Side-chain preferences of a nanobody against a prolyl-tRNA synthetase associated domain

The target is a prolyl-tRNA synthetase associated domain-containing protein from Lactobacillales, possibly just one domain of the full protein. The site runs along a strand, through a proline-containing loop and onto an acidic helix, and the binder is a 116-residue nanobody (VHH).

Target sequence: MDTTEYELAQLNKELMDTIRLLRIPYKIVEHPPATTTEEADAFIDGHQGVRTKNLFLTNKRKSAFFLIVMDDKKRLDIHHFKNLIGSQSRIKLTSSETAIKKMKLPPGLISIFGLPYNADKDVQVFFDQEILEEEYLTFHPNINTQTIFLKKADTLELIKHYGYDIQVIAL

Starting nanobody: EVQLVESGGGLVQAGGSLRLFCAASGFTVSKSHMAWLRQAPGKRREWVALILKKGRTKYADSVKDRFTISRDNAKNTVSLQMNSLKPEDTAIYFCARIQVTDSPLWGQGTQVTVSS

The two are predicted to dock like this:
Amino acid sequence: MDTTEYELAQLNKELMDTIRLLRIPYKIVEHPPATTTEEADAFIDGHQGVRTKNLFLTNKRKSAFFLIVMDDKKRLDIHHFKNLIGSQSRIKLTSSETAIKKMKLPPGLISIFGLPYNADKDVQVFFDQEILEEEYLTFHPNINTQTIFLKKADTLELIKHYGYDIQVIAL
Amino acid sequence: EVQLVESGGGLVQAGGSLRLFCAASGFTVSKSHMAWLRQAPGKRREWVALILKKGRTKYADSVKDRFTISRDNAKNTVSLQMNSLKPEDTAIYFCARIQVTDSPLWGQGTQVTVSS
């Protein structure tokens, strides 16, 4: 199930309105969708900021949801994550349909910016400790043709503004 | 001061060809990732073609095999050769440097109109 281009543009506008209302400093680059790591690196080269990936996971019964923010170049060991959170249930990537239902964003665009749309407030947010060593983090602002640069501290404050606690883990 | 000036647009019949030019000042094209975008009436701006610093190119599916991005380092320009033009290629075409900025701005571009 695909989110329409119109809907994504509206979600991008709502995010940017919030960032400006909260007076969060940002930088942005406009670019074509990246299809390789070389392209993704090229679009931000020469600027301080780590590219993040945001993984949206659930348990077998879909009774818990987990959003993990980590370095885009790093691979998640789901078994390790399961053990860190003490889950007895299998942990898996959330389906496209569930991601759109829970966060309004398709898997390729899922990020912390979906949190305001999580009506059930049932998403738990995790950051890999390694990316918290960086001063700037980058994300797609609900559209895959832009990359936004935010200070780490501002990113954490924005998540708290959305009403979520943040757990830091060693992935 | 960084400037990008697009030119070469015009009216052309379907099946025809047109070459767009982008003159850059204030920076070196060969040391930059450069792109062409377009915006049709009532539509969002879309990426058309990309040339990376090291020379690799990429194209939107809708223009692949018909359009060619290139650069002329001696003239500090980027160009877009457009062949086999279709009415759906009608748009304002923009040249861009891919750059991080706190104040994104777009110039006026150059109009391409393809008559059926």

Numbering is sequential along each chain and follows no antibody scheme. The target's strand spans Lys27 to Glu30, and the loop contains Pro32, Pro33 and Thr35. The helix presents Glu38, Glu39, Ala42 and Phe43, with Asp45 and His47 just beyond it.

All structures and changes in binding here are predicted, and none is measured. Each candidate is compared with the parent sequence, meaning the best design up to that point, and every substitution is in the nanobody.

1. H33Y+V100P is a far poorer predicted binder. In the parent sequence, His33 of CDR1 hydrogen bonds to the target's Asp45 and the backbone of Ala42, while Val100 of CDR3 rests against the target's Lys27, Val29, His47 and Phe149. The candidate cannot be placed reliably, so its contacts are unknown. Tyrosine may be too long to replace histidine and proline may distort the loop, but the two effects cannot be separated.

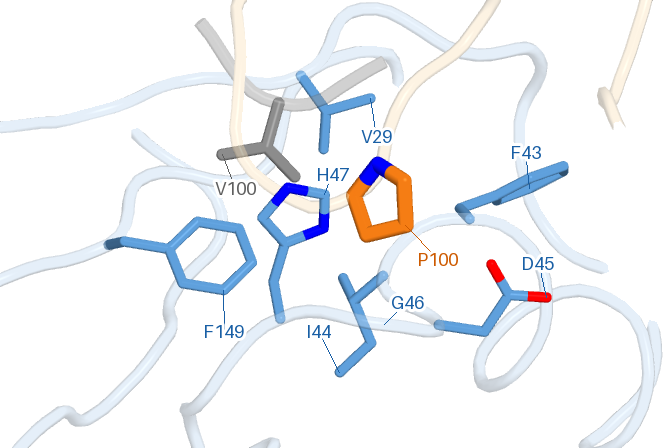
V100P laid onto the parent pose near target Val29, His47 and Phe149, with the old side chain gray, the new one orange and target residues blue. Dashes in these pictures mark polar contacts in a single prediction; some don't hold up in repeat predictions, and the text doesn't count them.

2. L50I+L52Y is predicted to impair binding severely. Both positions are in CDR2, where Leu50 sits against the target's Pro32 and Phe43, and Leu52 only grazes its Glu38 and Ala42. No dependable binding mode emerges. Isoleucine branches closer to the backbone and tyrosine adds a large ring, so either could spoil the fit against the helix.

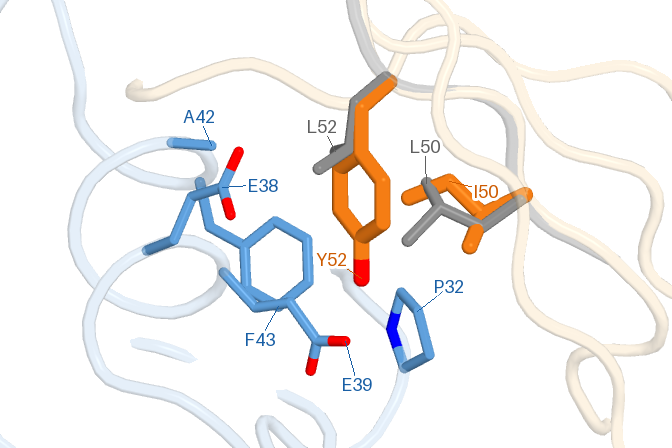
L50I+L52Y superimposed on the parent pose, with target Pro32, Glu38, Ala42 and Phe43.

3. V100I+P104T gives a poorer predicted binder. Isoleucine adds one carbon where Val100 meets the target's Val29 and its neighbours. Threonine replaces a CDR3 proline that hardly reaches the target's Ile28 and Glu30. The modelled placement is uncertain, and the old contacts do not explain why such modest changes cost anything.

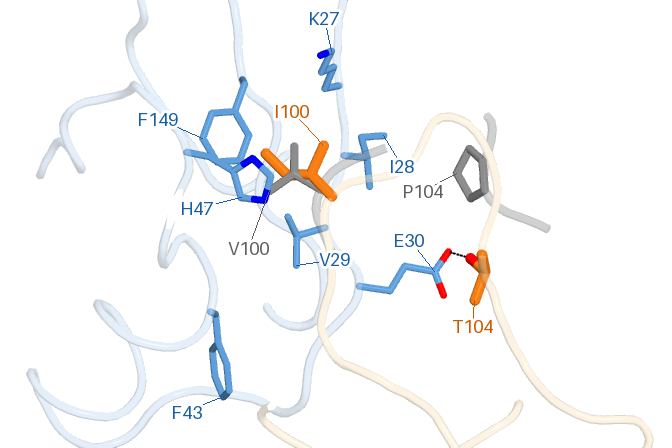
V100I+P104T with target Lys27, Ile28, Val29, Glu30 and His47.

4. With L52S+P104S, predicted binding is much poorer. Neither original residue makes more than glancing contact, yet the candidate has no trustworthy orientation on the target. Serine at 52 removes nonpolar surface near the target's Ala42, which might matter more than that light contact suggests. The change at 104 could also contribute.

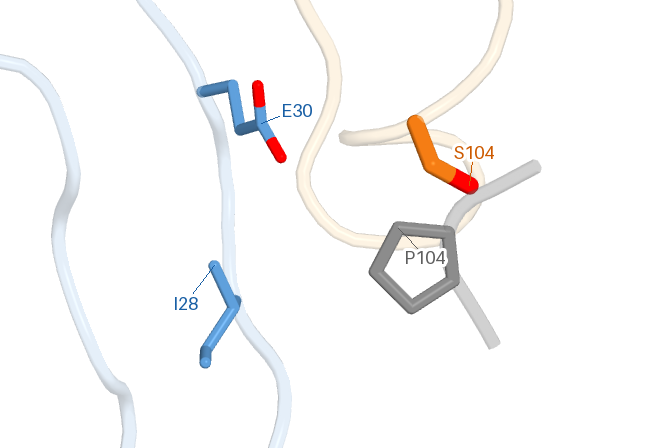
P104S beside target Ile28 and Glu30.

5. L50M+L52V+T101A is also predicted to impair binding heavily, and its docking is unresolved. Thr101 in CDR3 hydrogen bonds to the target's Ile28 through the backbone, which alanine could in principle still do. That puts some suspicion on the CDR2 pair, where methionine is more flexible than leucine and valine is shorter, although nothing isolates them.

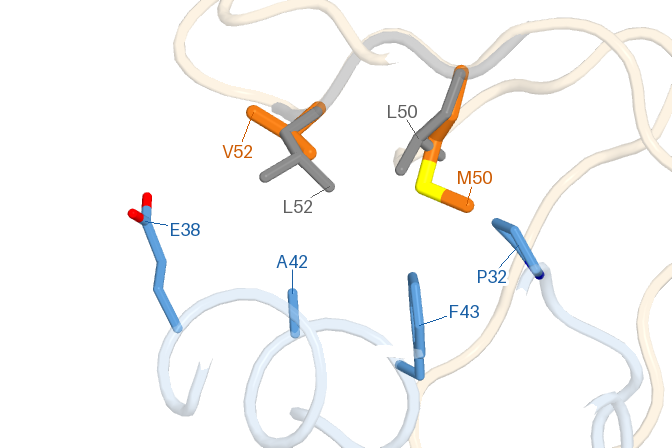
L50M+L52V overlaid on the parent pose near target Pro32, Glu38, Ala42 and Phe43.

6. K58R+Q99A+T101P is a better predicted binder and becomes the parent sequence. Arg58 in CDR2 keeps the lysine's hydrogen bond to the target's Thr35 and salt bridge to Glu39. It also lies against Thr35 and hydrogen bonds to the backbone of Pro33, as suits a guanidinium group that can donate in several directions.

In CDR3, Gln99 only brushes the strand, whereas Ala99 meets the target's Phe43 and forms a backbone hydrogen bond with Glu30. Pro101 gives up the bond to the target's Ile28 and rests on Lys27 and His47, while Val100 withdraws from the strand and Ile98 leaves Phe43. Elsewhere, the nanobody's Leu52 settles on Ala42, Pro104 on Glu30, and framework Arg44 pairs with Glu5. CDR3 appears to reseat itself, and the credit belongs to the three substitutions together.

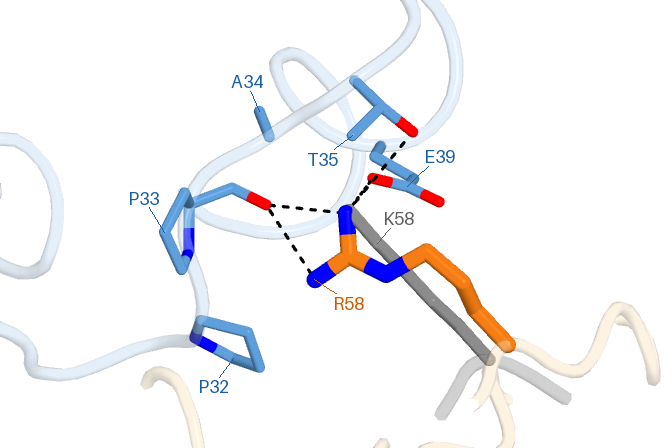
K58R with target Pro32, Pro33, Ala34, Thr35 and Glu39.

7. R58V+I98R makes a much poorer predicted binder, with no credible complex to inspect. Valine cannot supply Arg58's hydrogen bonds or its salt bridge to the target's Glu39. Meanwhile, arginine brings a charge to the CDR3 position where Ile98 touches the target's nonpolar Pro32. Either is a plausible cause.

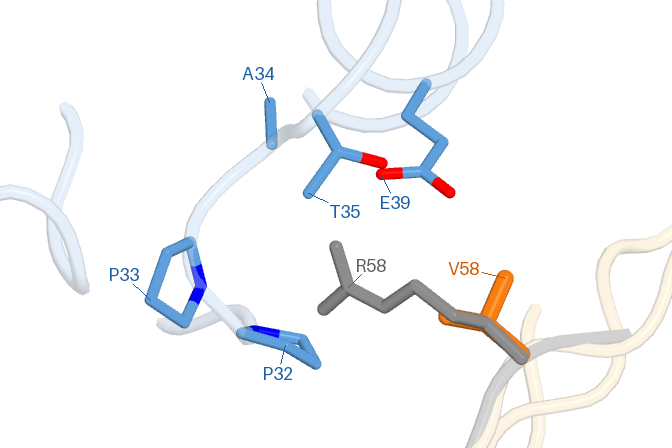
R58V placed on the parent pose, with target Pro33, Thr35 and Glu39.

8. R56T leaves predicted binding about the same and is not carried forward. Arg56 in CDR2 forms a salt bridge with the target's Glu38, and threonine replaces it with a hydrogen bond while staying against the same residue. The nanobody's Ile98 also regains the target's Phe43, and Pro101 reaches Val29. A positive charge at 56 therefore seems dispensable in this setting.

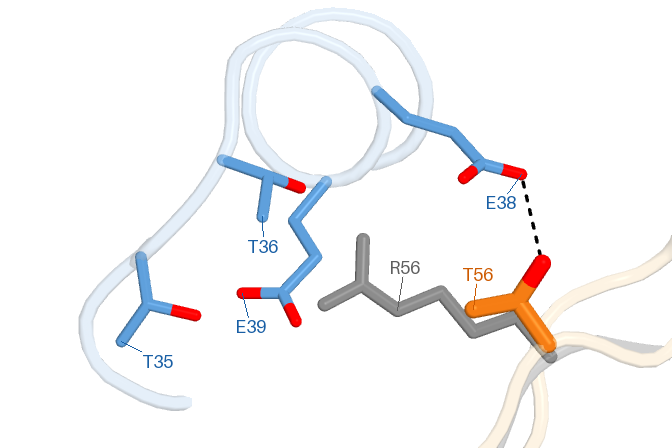
R56T with target Thr35, Thr36, Glu38 and Glu39.

9. V100W+P104K is predicted to bind about as well as the parent sequence, which stays in place. Val100 now only skims the strand, and tryptophan likewise makes little contact with the target's Val29. Lys104 loses the proline's contact with the target's Glu30 and finds no lasting partner. The nanobody's Ile98 moves from Pro32 to Phe43, and hydrogen bonds from His33 and Ala99 to the target backbone disappear. With this version of CDR3, positions 100 and 104 seem peripheral enough to accept very different side chains.

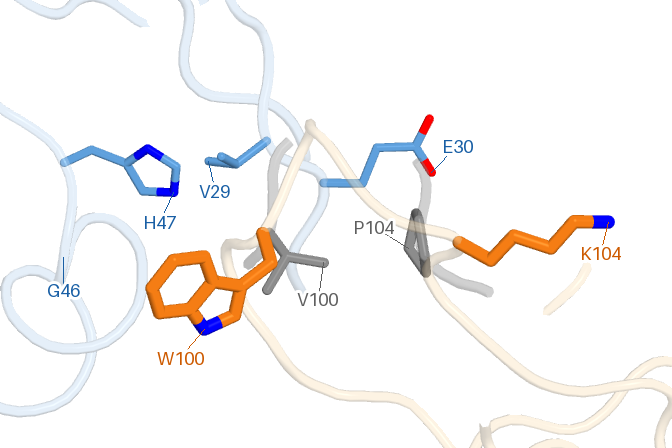
V100W+P104K near target Val29, Glu30, Gly46 and His47.

10. I98L is predicted to improve binding greatly and is carried forward. Ile98 touches the target's Pro32, whereas Leu98 lies against Phe43. The nanobody's Pro101 adds contact with Val29, and His33 nestles against Asp45. The gain comes despite losing the Arg56 salt bridge to Glu38 and the hydrogen bonds from His33 to Ala42 and Ala99 to Glu30.

Leucine branches one carbon farther out and may fit the aromatic ring better. Isoleucine also reaches Phe43 in candidates 8 and 9 without a net benefit, so that contact alone does not explain the size of the gain.

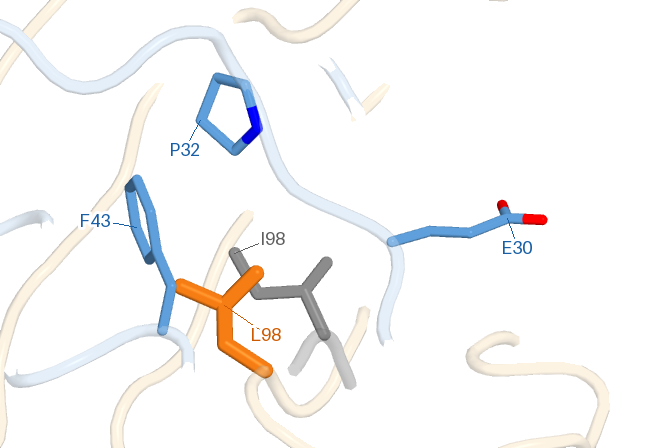
I98L with target Glu30, Pro32 and Phe43.

11. H33W+L52Y+K54N yields a far poorer predicted binder that cannot be positioned with any certainty. In the parent sequence, His33 hydrogen bonds to the target's Asp45, Leu52 now lies across Glu38, Glu39 and Ala42, and CDR2's Lys54 scarcely reaches Glu38. Two larger rings against the helix suggest crowding, though the lost charge at 54 may matter too.

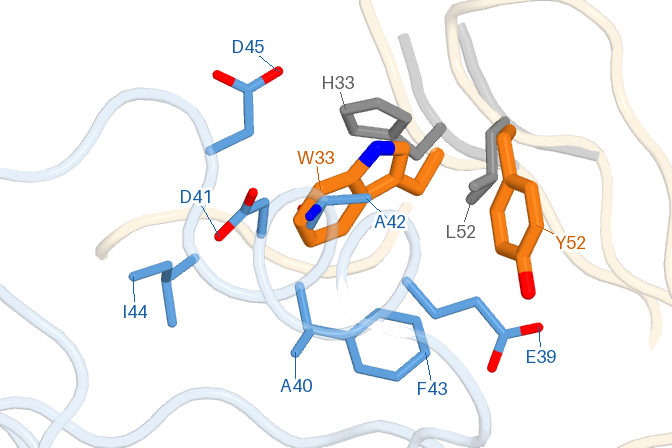
H33W+L52Y laid onto the parent pose beside target Glu39, Ala42, Phe43 and Asp45.

12. L50W+K53Y is predicted to impair binding sharply. Trp50 keeps the leucine's contact with the target's Phe43 and extends to Pro32 and Pro33, and the nanobody's Trp47 and Leu98 also gain contacts. However, Tyr53 in CDR2 makes no stable contact where lysine forms a salt bridge with the target's Asp45. The nanobody's His33 loses Asp45 too, and Leu52 leaves Glu38. The added nonpolar contact apparently cannot make up for releasing Asp45, whether the cause is the missing lysine, the bulky tryptophan or both.

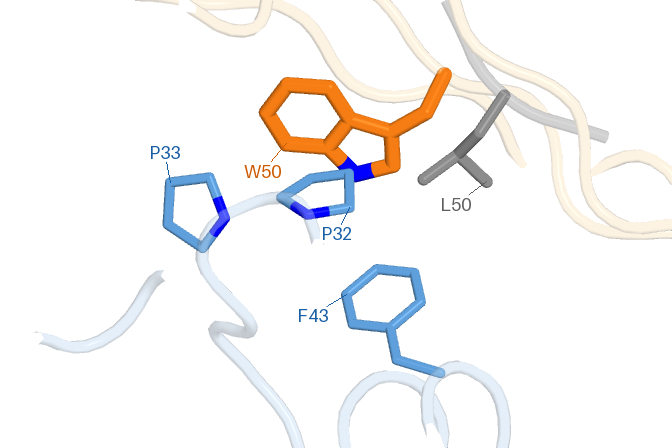
L50W with target Pro32, Pro33 and Phe43.

13. R58I on its own is a much poorer predicted binder, and no reliable arrangement is found. Isoleucine has no polar group to offer the target's Pro33 backbone, Thr35 or Glu39, all of which Arg58 engages. This single substitution shows that the position matters, most likely through those interactions.

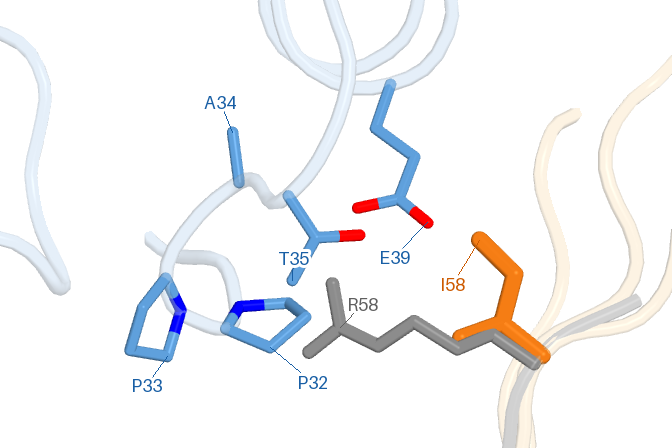
R58I superimposed on the parent pose near target Pro33, Thr35 and Glu39.

14. S103G+P104G is predicted to improve binding and becomes the parent sequence. Neither CDR3 position holds a persistent contact with the target, before or after, so the contacts do not explain the result. Glycines allow more backbone angles and might let the rest of the loop settle with less strain.

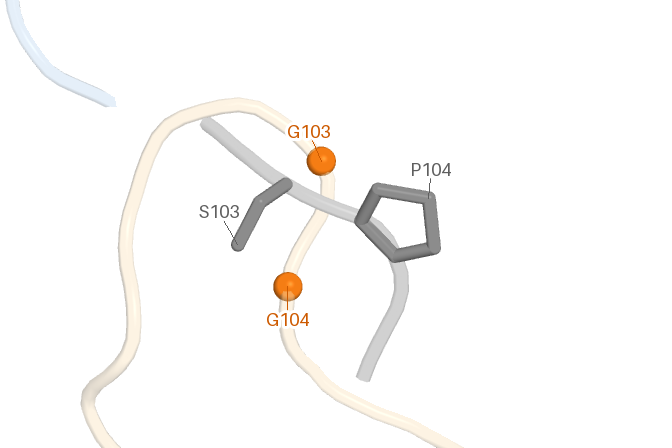
S103G+P104G, with no target residue close enough to be drawn.

15. Predicted binding is far poorer for R56Q+D102P. Arg56 now lies against the target's Glu38 and forms a salt bridge with Glu39, while glutamine only grazes Glu38. Asp102 in CDR3 makes a backbone hydrogen bond to the target's Ile28, which disappears with proline, a residue that has no amide hydrogen. Since threonine is tolerated at 56 in candidate 8, the backbone bond is the likelier culprit, but that comparison involves an earlier parent sequence.

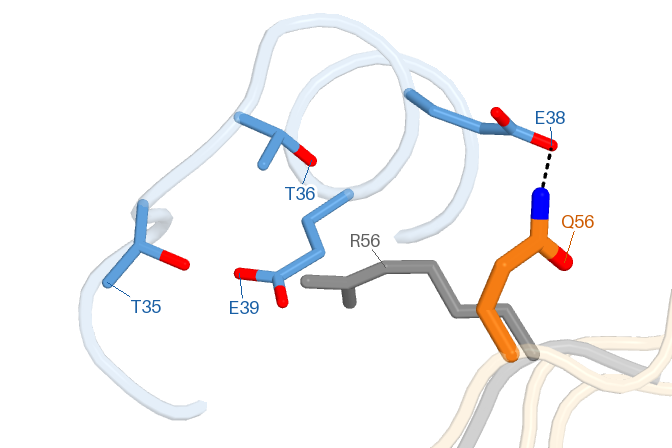
R56Q with target Thr35, Thr36, Glu38 and Glu39.

16. R58L+P101L is a much poorer predicted binder, and its position on the target is undetermined. Leucine at 58 removes the polar interactions with the target's Pro33, Thr35 and Glu39, as valine and isoleucine do. Leucine at 101 replaces the compact ring resting on the target's Lys27, Val29 and His47. Given candidate 13, the change at 58 could be enough by itself.

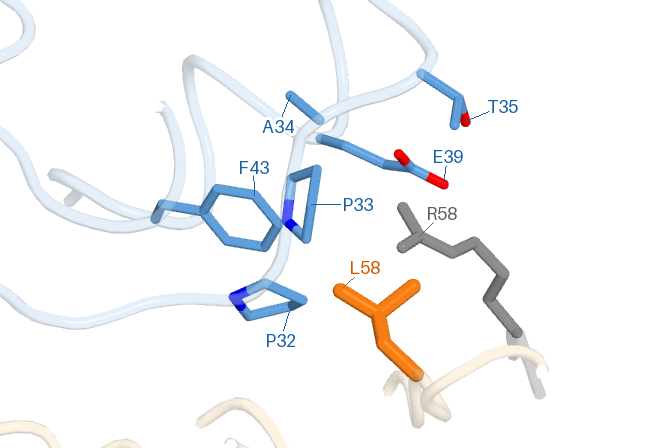
R58L overlaid on the parent pose, with target Pro33, Thr35, Glu39 and Phe43.

The best design is candidate 14, which carries K58R+I98L+Q99A+T101P+S103G+P104G. It is a far better predicted binder than the starting nanobody, and its interface is modelled with confidence.

Final nanobody: EVQLVESGGGLVQAGGSLRLFCAASGFTVSKSHMAWLRQAPGKRREWVALILKKGRTRYADSVKDRFTISRDNAKNTVSLQMNSLKPEDTAIYFCARLAVPDGGLWGQGTQVTVSS

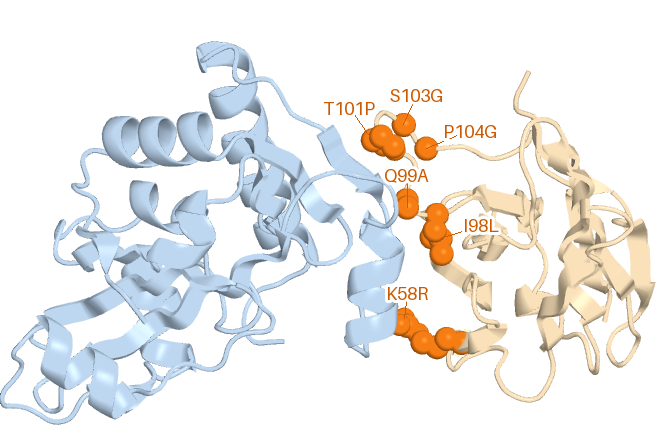
The final complex, with the target pale blue, the nanobody pale orange and the side chains that differ from the start as orange spheres.

For this target, the predictions favor a compact nonpolar patch around its Phe43, made of the nanobody's Leu50, Leu98 and Ala99, with Leu52 along the helix. Leucine over isoleucine at 98 is the clearest single gain. Around that patch they favor a long, positive hydrogen bond donor at 58 for the target's Pro33, Thr35 and Glu39, and His33 and Lys53 for its Asp45. Along the strand, the preferred CDR3 has Pro101 against the target's Lys27, Val29 and His47, a backbone at 102 able to bond to Ile28, and glycines at 103 and 104. Positions 56 and 100 show some tolerance.

The firmest thing to avoid is an aliphatic residue at 58. Large aromatics at 33, 50, 52 or 53, arginine at 98 and proline at 102 are also disfavored, though each appears only alongside other substitutions.